A phenylalanine on one of the target's helices stood at the site where this nanobody was modelled, in a hydrophobic patch bordered by a strand and a loop near the C terminus. The target was the large ribosomal subunit protein uL23 from a Planctomycetota bacterium. The structures were computed, and every effect on binding came from a calculated assessment of the interface, with no experiment behind it.

Target sequence: MDPYQIVKRPLHTEKSVADRDQRHTYHFEVAPDASKEDIKKAIEKIFEVRVADVRTMSRHGKPRRSRMKLVHTSGWKKALVTLAEGDNIDLGY

Starting nanobody: EVQLVESGGGVVQPGGSLRLSCVASRIFLFFYENAWYRQTPGNQRDWLATIDHDGDLEYADSVKGRFTVSRDNAKNTVYLQMNSLRPEDTALYYCRDEDHGYWGQGTLVTVSS

A model of the two together, with the target as the first chain:
């Protein structure tokens, strides 16, 4: 499975920022059919890091606006990805 | 800082083709909606094409069938393939990150005999 189809986007909340800074844990939206192993391999390939742990949870779909139209997403999967000590992901902020 | 850098512009005859590139740094384009715009002097920037994070494509009617947007996620690059170019396609072409509003500096395309 294409890694870039597995990892959809980073999630930016107060909790996700705290987890990143304090526990080396990054929050992502991921493909709903991706397994923990799929997510681990994808993160490691895309960001060239080592993943220590992946936790997942299913979330409800949300209305979302694209440039041209309002769309409803299906349900989605959230991943909590903990990196090995000494590794980081630069998300560009 | 985040940077978007367009390239591939130049001078081409009518009926010709060009491929523009937009390379990003310090932001991963595959997470976001990316778009191409163009601008002639004294006018607003016109939207041309969009690729979203799922890879879904949209085009303005004026370029549909002639322009194709694509993205190479590993190279963090968005492309605009322009075919069957006309003199009215002469403009400064920009890429934009639609989620954050980042613009590139533009690349000039001139279509003339």
């Amino acid at each position: 499975m294409d890694p870039y189809q597995i990892v959809k986007r980073p999630l930016h909340t107060e909790k996700s920022v705290a987890d990143r800074d304090q526990r080396h844990t990054y929050h992502f939206e991921v493909a709903p059919d991706a397994s923990k192993e799929d997510i681990k391999k994808a993160i490691e390939k895309i960001f060239e890091v080592r993943v220590a742990d992946v936790r997942t949870m299913s979330r409800h779909g949300k209305p979302r606006r694209s440039r041209m139209k309002l769309v409803h997403t299906s349900g989605w999967k959230k991943a909590l990805v903990t990196l090995a000590e000494g590794d980081n992901i630069d998300l560009g902020y | 800082e985040v940077q978007l850098v367009e390239s591939g512009g130049g001078v081409v005859q009518p009926g010709g083709s060009l491929r523009l590139s937009c390379v990003a740094s310090r932001i991963f384009l595959f997470f976001y909606e990316n778009a191409w715009y163009r601008q002639t002097p004294g006018n607003q920037r016109d939207w041309l094409a969009t690729i979203d994070h799922d890879g879904d494509l949209e085009y303005a009617d004026s370029v549909k069938g002639r322009f194709t947007v694509s993205r190479d996620n590993a190279k963090n690059t968005v492309y605009l393939q322009m075919n069957s170019l006309r003199p009215e396609d002469t403009a400064l072409y920009y890429c934009r990150d639609e989620d954050h509003g980042y613009w590139g500096q533009g690349t000039l395309v001139t279509v003339s005999s």

Numbering is sequential along each chain, with no antibody scheme. At the outset, the binder's CDR1 laid F28 against the target's F47, F30 against Y4 and I46, and F31 across V7 to P10 and F47. The binder's R26 formed a salt bridge with target D90, and framework N73 rested on target Y4. Each round mutated the reference, the best binder up to that point.

## Round 1: position 58

Against the target, E to R at position 58 made for a better predicted binder, which became the reference. Neither side chain at this CDR2 position held a steady contact with the target, so the contacts did not explain the benefit of reversing the charge.

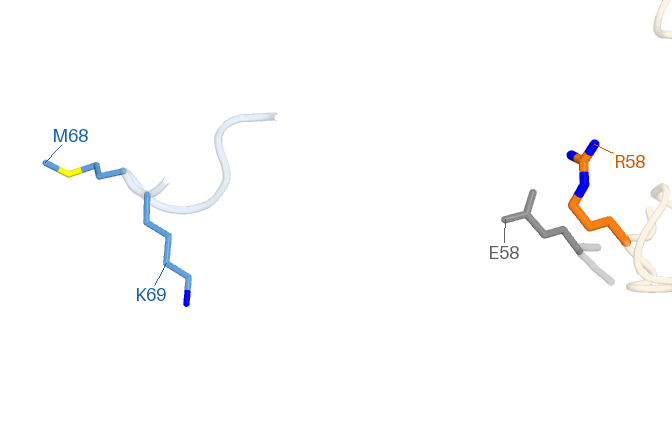
E to R at position 58 near target M68 and K69, with the old side chain gray, the new one orange and target residues blue. Each close-up shows one of several predicted models, with close polar atoms joined by dashes; some don't hold up in repeat predictions, and the text doesn't count them.

## Round 2: positions 28 and 31

With F to Y at position 28 and F to L at position 31 swapped in, the nanobody ended up a far stronger binder in the model, and both were kept. Y28 stayed on the target's F47, while the smaller L31 touched only P10 and F47. The binder's F30 now also reached target V7 and F47, and its Y32 reached P10. Less bulk at 31 may have let the neighbors settle in, though neither mutation was tested alone.

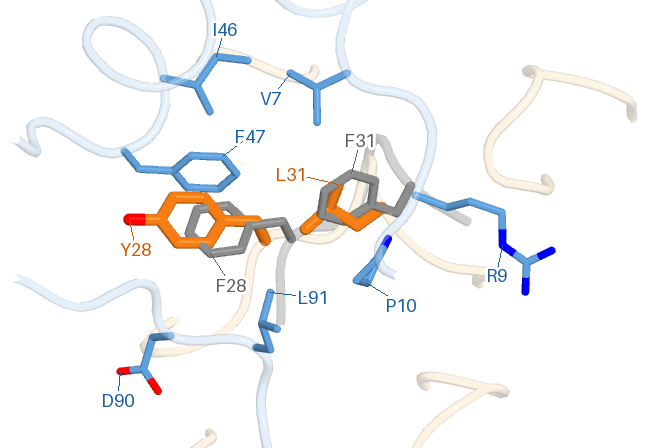
F to Y at position 28 and F to L at position 31, with target residues including P10 and F47.

## Round 3: position 28

The predicted effect of Y to W at position 28 was much weaker binding, so the tyrosine stayed. It had leaned on the target's F47, whereas the tryptophan variant could not be placed with confidence. The double ring was perhaps too bulky here.

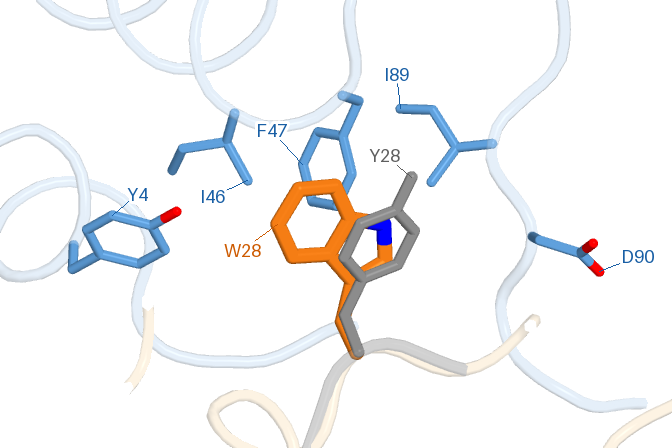
Y to W at position 28, overlaid on the earlier pose, near target I46, F47 and D90.

## Round 4: positions 26 and 31

Predicted affinity after R to G at position 26 and L to V at position 31 was sharply reduced, and the reference stood. Glycine gave up the salt bridge and only grazed the target's D90 and G92. The shorter valine touched target R9 and P10 but no longer F47. Either loss could have mattered, as could the flexibility glycine brings to a loop.

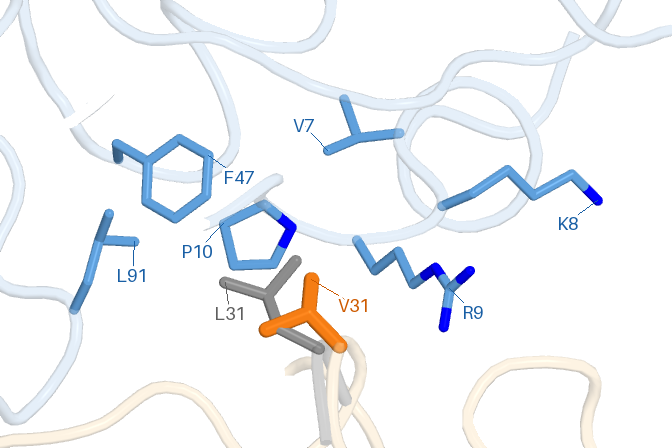
L to V at position 31, with target residues including R9, P10 and F47.

## Round 5: position 28

Y to I at position 28 made for a far worse binder in the calculation and was dropped. Isoleucine kept contact with the target's F47 and added I46, but the binder's F30 came away from V7 and F47. The branched side chain apparently disturbed its neighbor's seating, so hydrophobicity alone seemed insufficient.

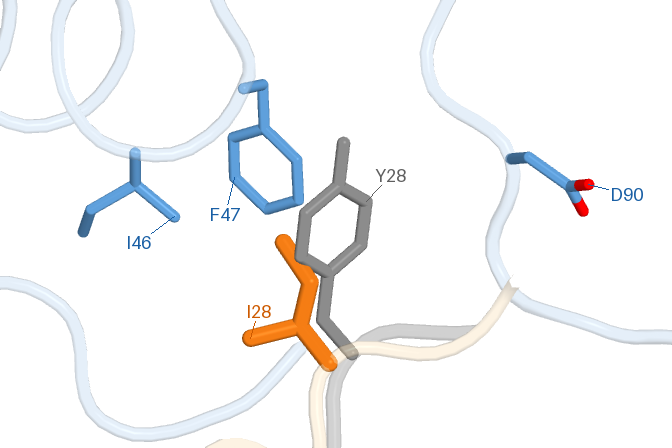
Y to I at position 28 beside target I46, F47 and D90.

## Round 6: positions 30 and 100

Swapping in F to M at position 30 and H to V at position 100 left a much weaker predicted binder, which was discarded. F30 had nestled among the target's Y4, V7, I46 and F47. H100, in CDR3, had hydrogen-bonded to the backbone of target L91 and lain against G92 and Y93. With both replaced, no reliable pose emerged, and this round could not apportion the damage.

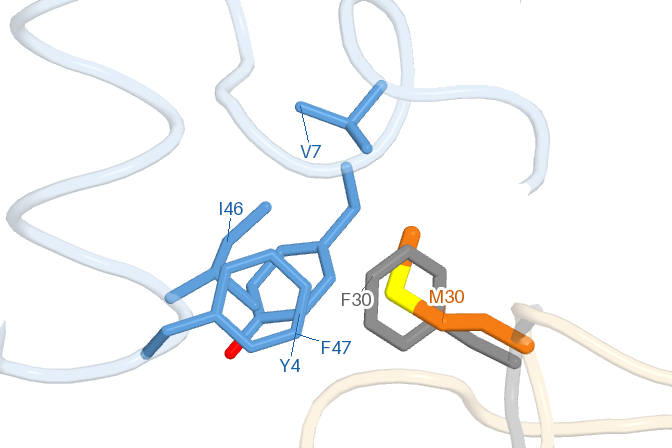
F to M at position 30 among target Y4, V7, I46 and F47.

## Round 7: positions 30 and 100

The computed effect of F to W at position 30 and H to W at position 100 was a steep fall in binding, and neither was kept. Both positions remained aromatic, yet the model could not settle on a complex. Tryptophan may have overfilled the space by the target's V7 and F47, crowded the L91 to Y93 loop, or both.

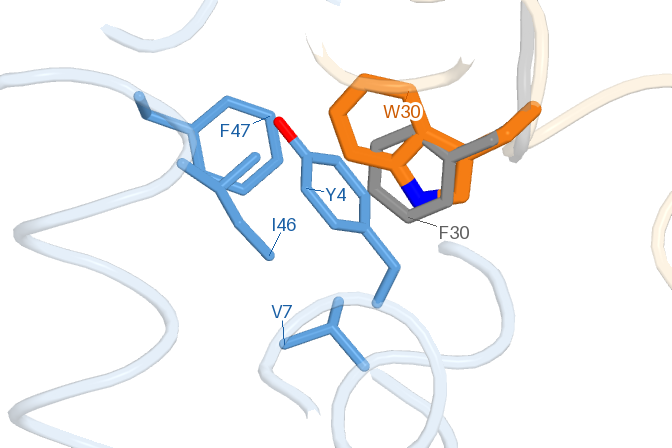
F to W at position 30 among target Y4, V7, I46 and F47.

## Round 8: position 28

Expected affinity after Y to D at position 28 was greatly reduced, leaving the reference unchanged. No dependable pose remained. Aspartate removed the ring that had met the target's F47 and would have put a negative charge near D90, both plausible penalties.

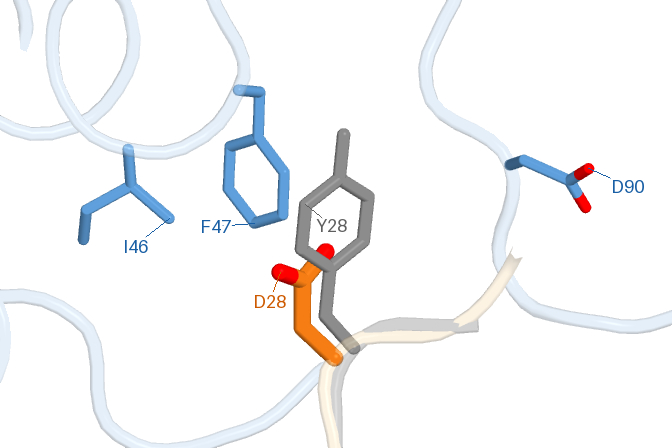
Y to D at position 28 beside target I46, F47 and D90.

## Round 9: position 100

Against the target, H to N at position 100 made for a better modelled binder and was carried forward. Asparagine lost the histidine's hydrogen bond and only brushed the target's L91 and Y93, while the binder's Y28 gained contact with D90. The smaller residue may have allowed better seating of CDR1, but the contacts accounted for this only in part.

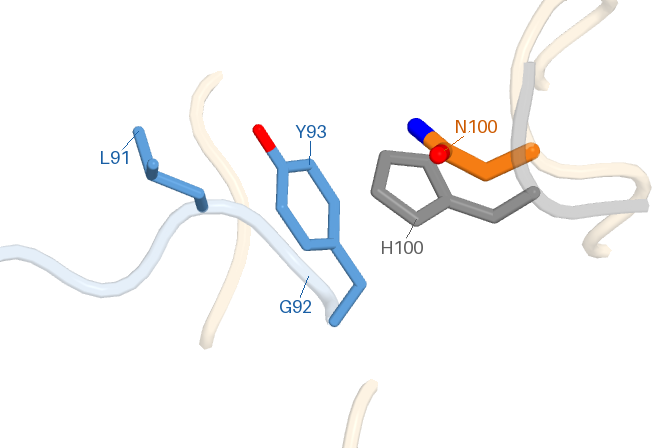
H to N at position 100 beside target L91, G92 and Y93.

## Round 10: position 30

With F to M at position 30 swapped in alone, the nanobody ended up a far weaker predicted binder, and F30 was retained. Again no trustworthy pose was found, so this mutation could by itself have explained round 6. Flexible methionine presumably could not stand in for a flat ring among the target's Y4, V7, I46 and F47.

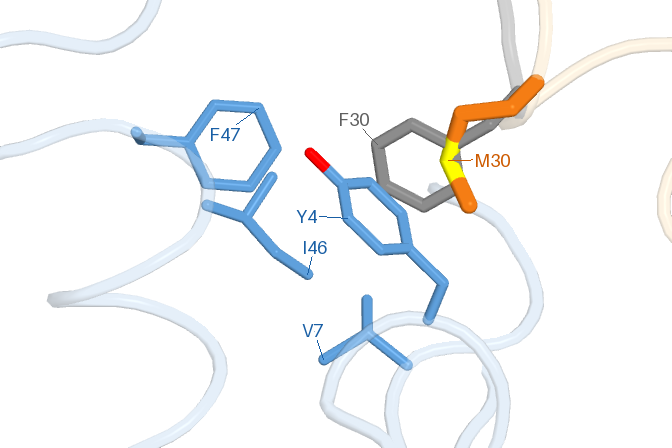
F to M at position 30, with target Y4, V7, I46 and F47 around it.

## Round 11: positions 26 and 53

The expected effect of R to Y at position 26 and H to T at position 53 was stronger binding, and the pair entered the reference. Y26 surrendered the salt bridge and merely skimmed the target's D90 and G92. In CDR2, however, T53 hydrogen-bonded to target R9, where histidine had made no steady contact, and the binder's D54 gained a salt bridge to the same arginine. These bonds plausibly outweighed the loss, though neither mutation was isolated.

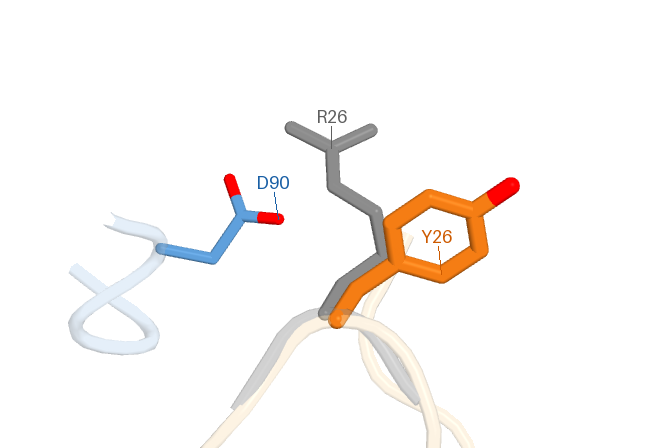
R to Y at position 26 beside target D90.

## Round 12: positions 28 and 53

Computed affinity after Y to L at position 28 and T back to H at position 53 was far lower, and both were rejected. The variant had no convincing pose. It lacked the ring that had touched the target's F47 and D90 and the hydroxyl that had bonded to R9. Earlier references had docked with H53, which made leucine the likelier cause of the lost pose.

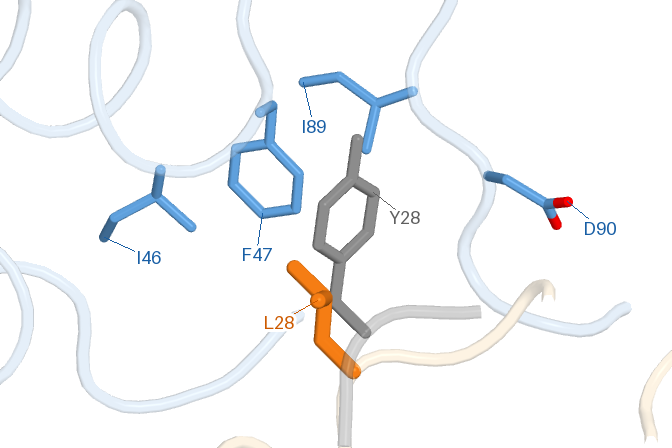
Y to L at position 28 near target I46, F47, I89 and D90.

## Round 13: positions 30 and 102

F to Y at position 30 with Y to E at position 102 made for a much worse predicted binder and was set aside. Y30 hydrogen-bonded to the backbone of target V7 and kept Y4 and I46, but lost F47. In CDR3, Y102 had lain against target G92 and bonded to its backbone, whereas glutamate found no lasting partner. The binder's I27, Y32 and T53 also lost their holds on G92, P10 and R9, respectively, suggesting a wider shift that either mutation could have caused.

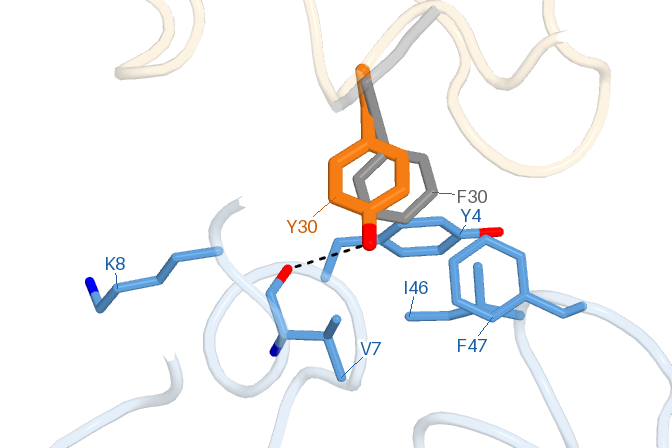
F to Y at position 30, with target residues including Y4, V7, I46 and F47.

## Round 14: positions 26 and 28

Swapping in Y back to R at position 26 and Y to I at position 28 gave a far weaker binder by prediction, and the reference held. The pose was too uncertain to tell whether arginine regained the target's D90. R26 had served in earlier references, while I28 had been costly alone, so suspicion fell on the loss of the ring against target F47.

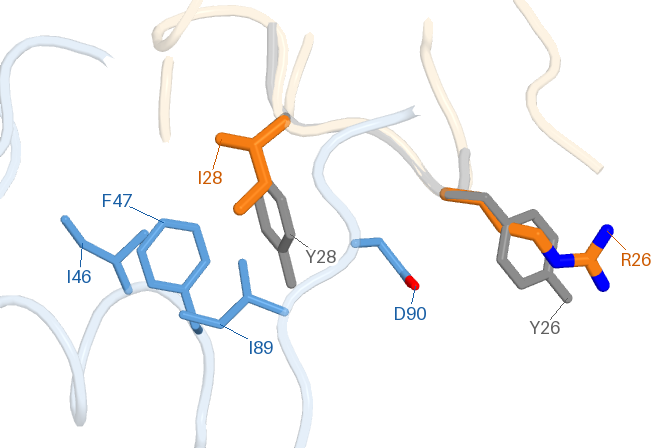
Y to R at position 26 and Y to I at position 28, overlaid on the earlier pose, near target F47 and D90.

## Round 15: position 28

The modelled effect of Y to Q at position 28 was a large loss of binding, so it was not adopted. Glutamine touched the target's I46 and F47 but not D90. The binder's F30 lost F47, and its D54 lost the salt bridge to R9. As with isoleucine, replacing the ring seemed to unsettle other contacts.

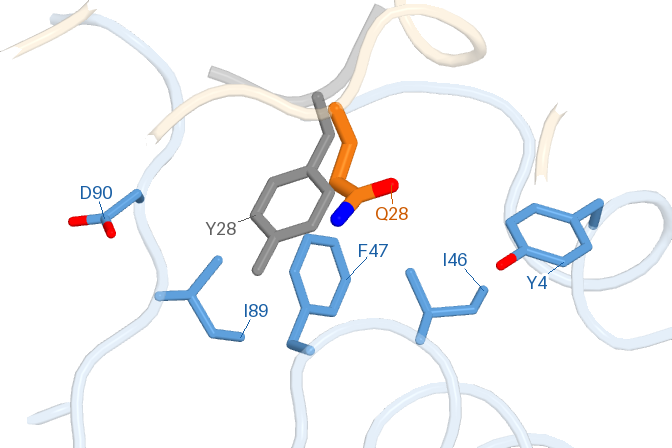
Y to Q at position 28 near target I46, F47 and D90.

## Round 16: positions 32 and 53

Predicted affinity after Y to F at position 32 and T to E at position 53 was much reduced, and neither was taken up. Y32, in CDR1, had rested on the target's P10 and L91 and hydrogen-bonded to the L91 backbone, presumably through the hydroxyl that phenylalanine lacks. Glutamate might have paired with target R9 in place of threonine, but no credible pose appeared. The two effects could not be separated.

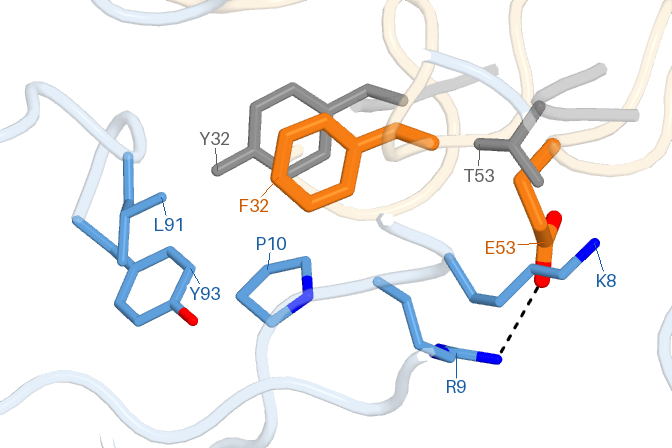
Y to F at position 32 and T to E at position 53 near target R9, P10 and L91.

## Round 17: positions 27 and 32

Against the target, I to L at position 27 with Y to W at position 32 made for a far worse computed binder, and the reference remained. I27 had sat on the target's G92, whereas leucine only glanced off L91. W32 kept target P10 and reached Y93, but lost both the packing and the hydrogen bond at L91. Both changes seemed to loosen the grip on this loop.

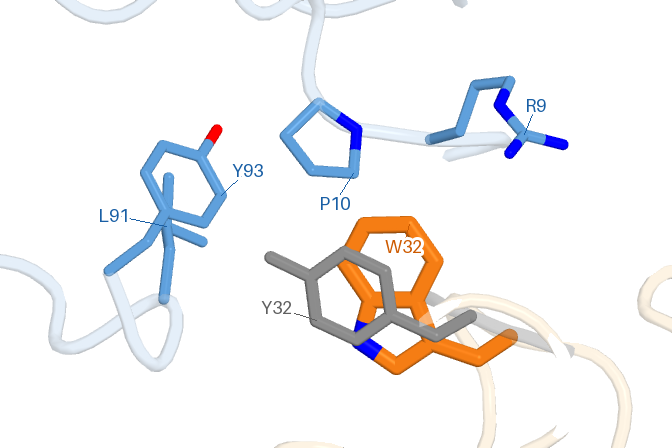
Y to W at position 32 near target R9, P10, L91 and Y93.

## What the target wanted

The best design was the reference from round 11, with a confidently modelled interface and far better predicted binding than the start. It differed by Y26, Y28, L31, T53, R58 and N100.

Final nanobody: EVQLVESGGGVVQPGGSLRLSCVASYIYLFLYENAWYRQTPGNQRDWLATIDTDGDLRYADSVKGRFTVSRDNAKNTVYLQMNSLRPEDTALYYCRDEDNGYWGQGTLVTVSS

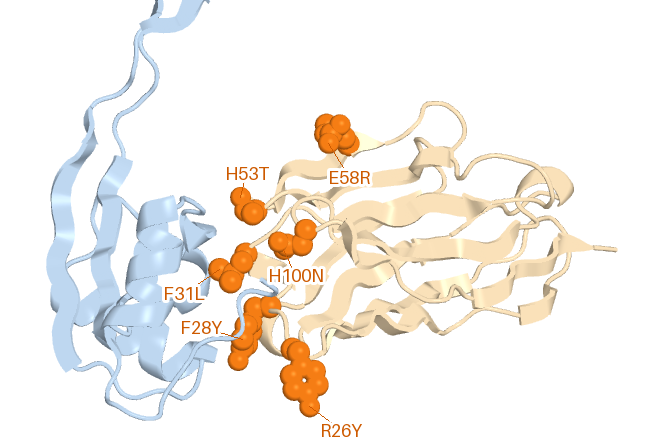
The final complex, with the target pale blue, the binder pale orange and side chains that differ from the start as orange spheres.

The predictions favored a hydrophobic CDR1 fitted around the target's F47: tyrosine at binder position 28, phenylalanine at 30 and leucine at 31. Along the target's C-terminal loop, they favored keeping Y32 and Y102, hydrogen-bonded to the backbones of L91 and G92, with I27 on G92 and the smaller, polar asparagine at 100. Opposite target R9, they favored a small hydroxyl side chain at 53 beside acidic D54. R58 helped for no evident structural reason, and the starting salt bridge to target D90 appeared dispensable.

The clearest things to avoid were tryptophan, isoleucine, aspartate or glutamine at binder position 28 and methionine at 30, each heavily penalized on its own. Other replacements at 30, and those at 27, 32 and 102, fared badly only in pairs, so the case against each was less certain.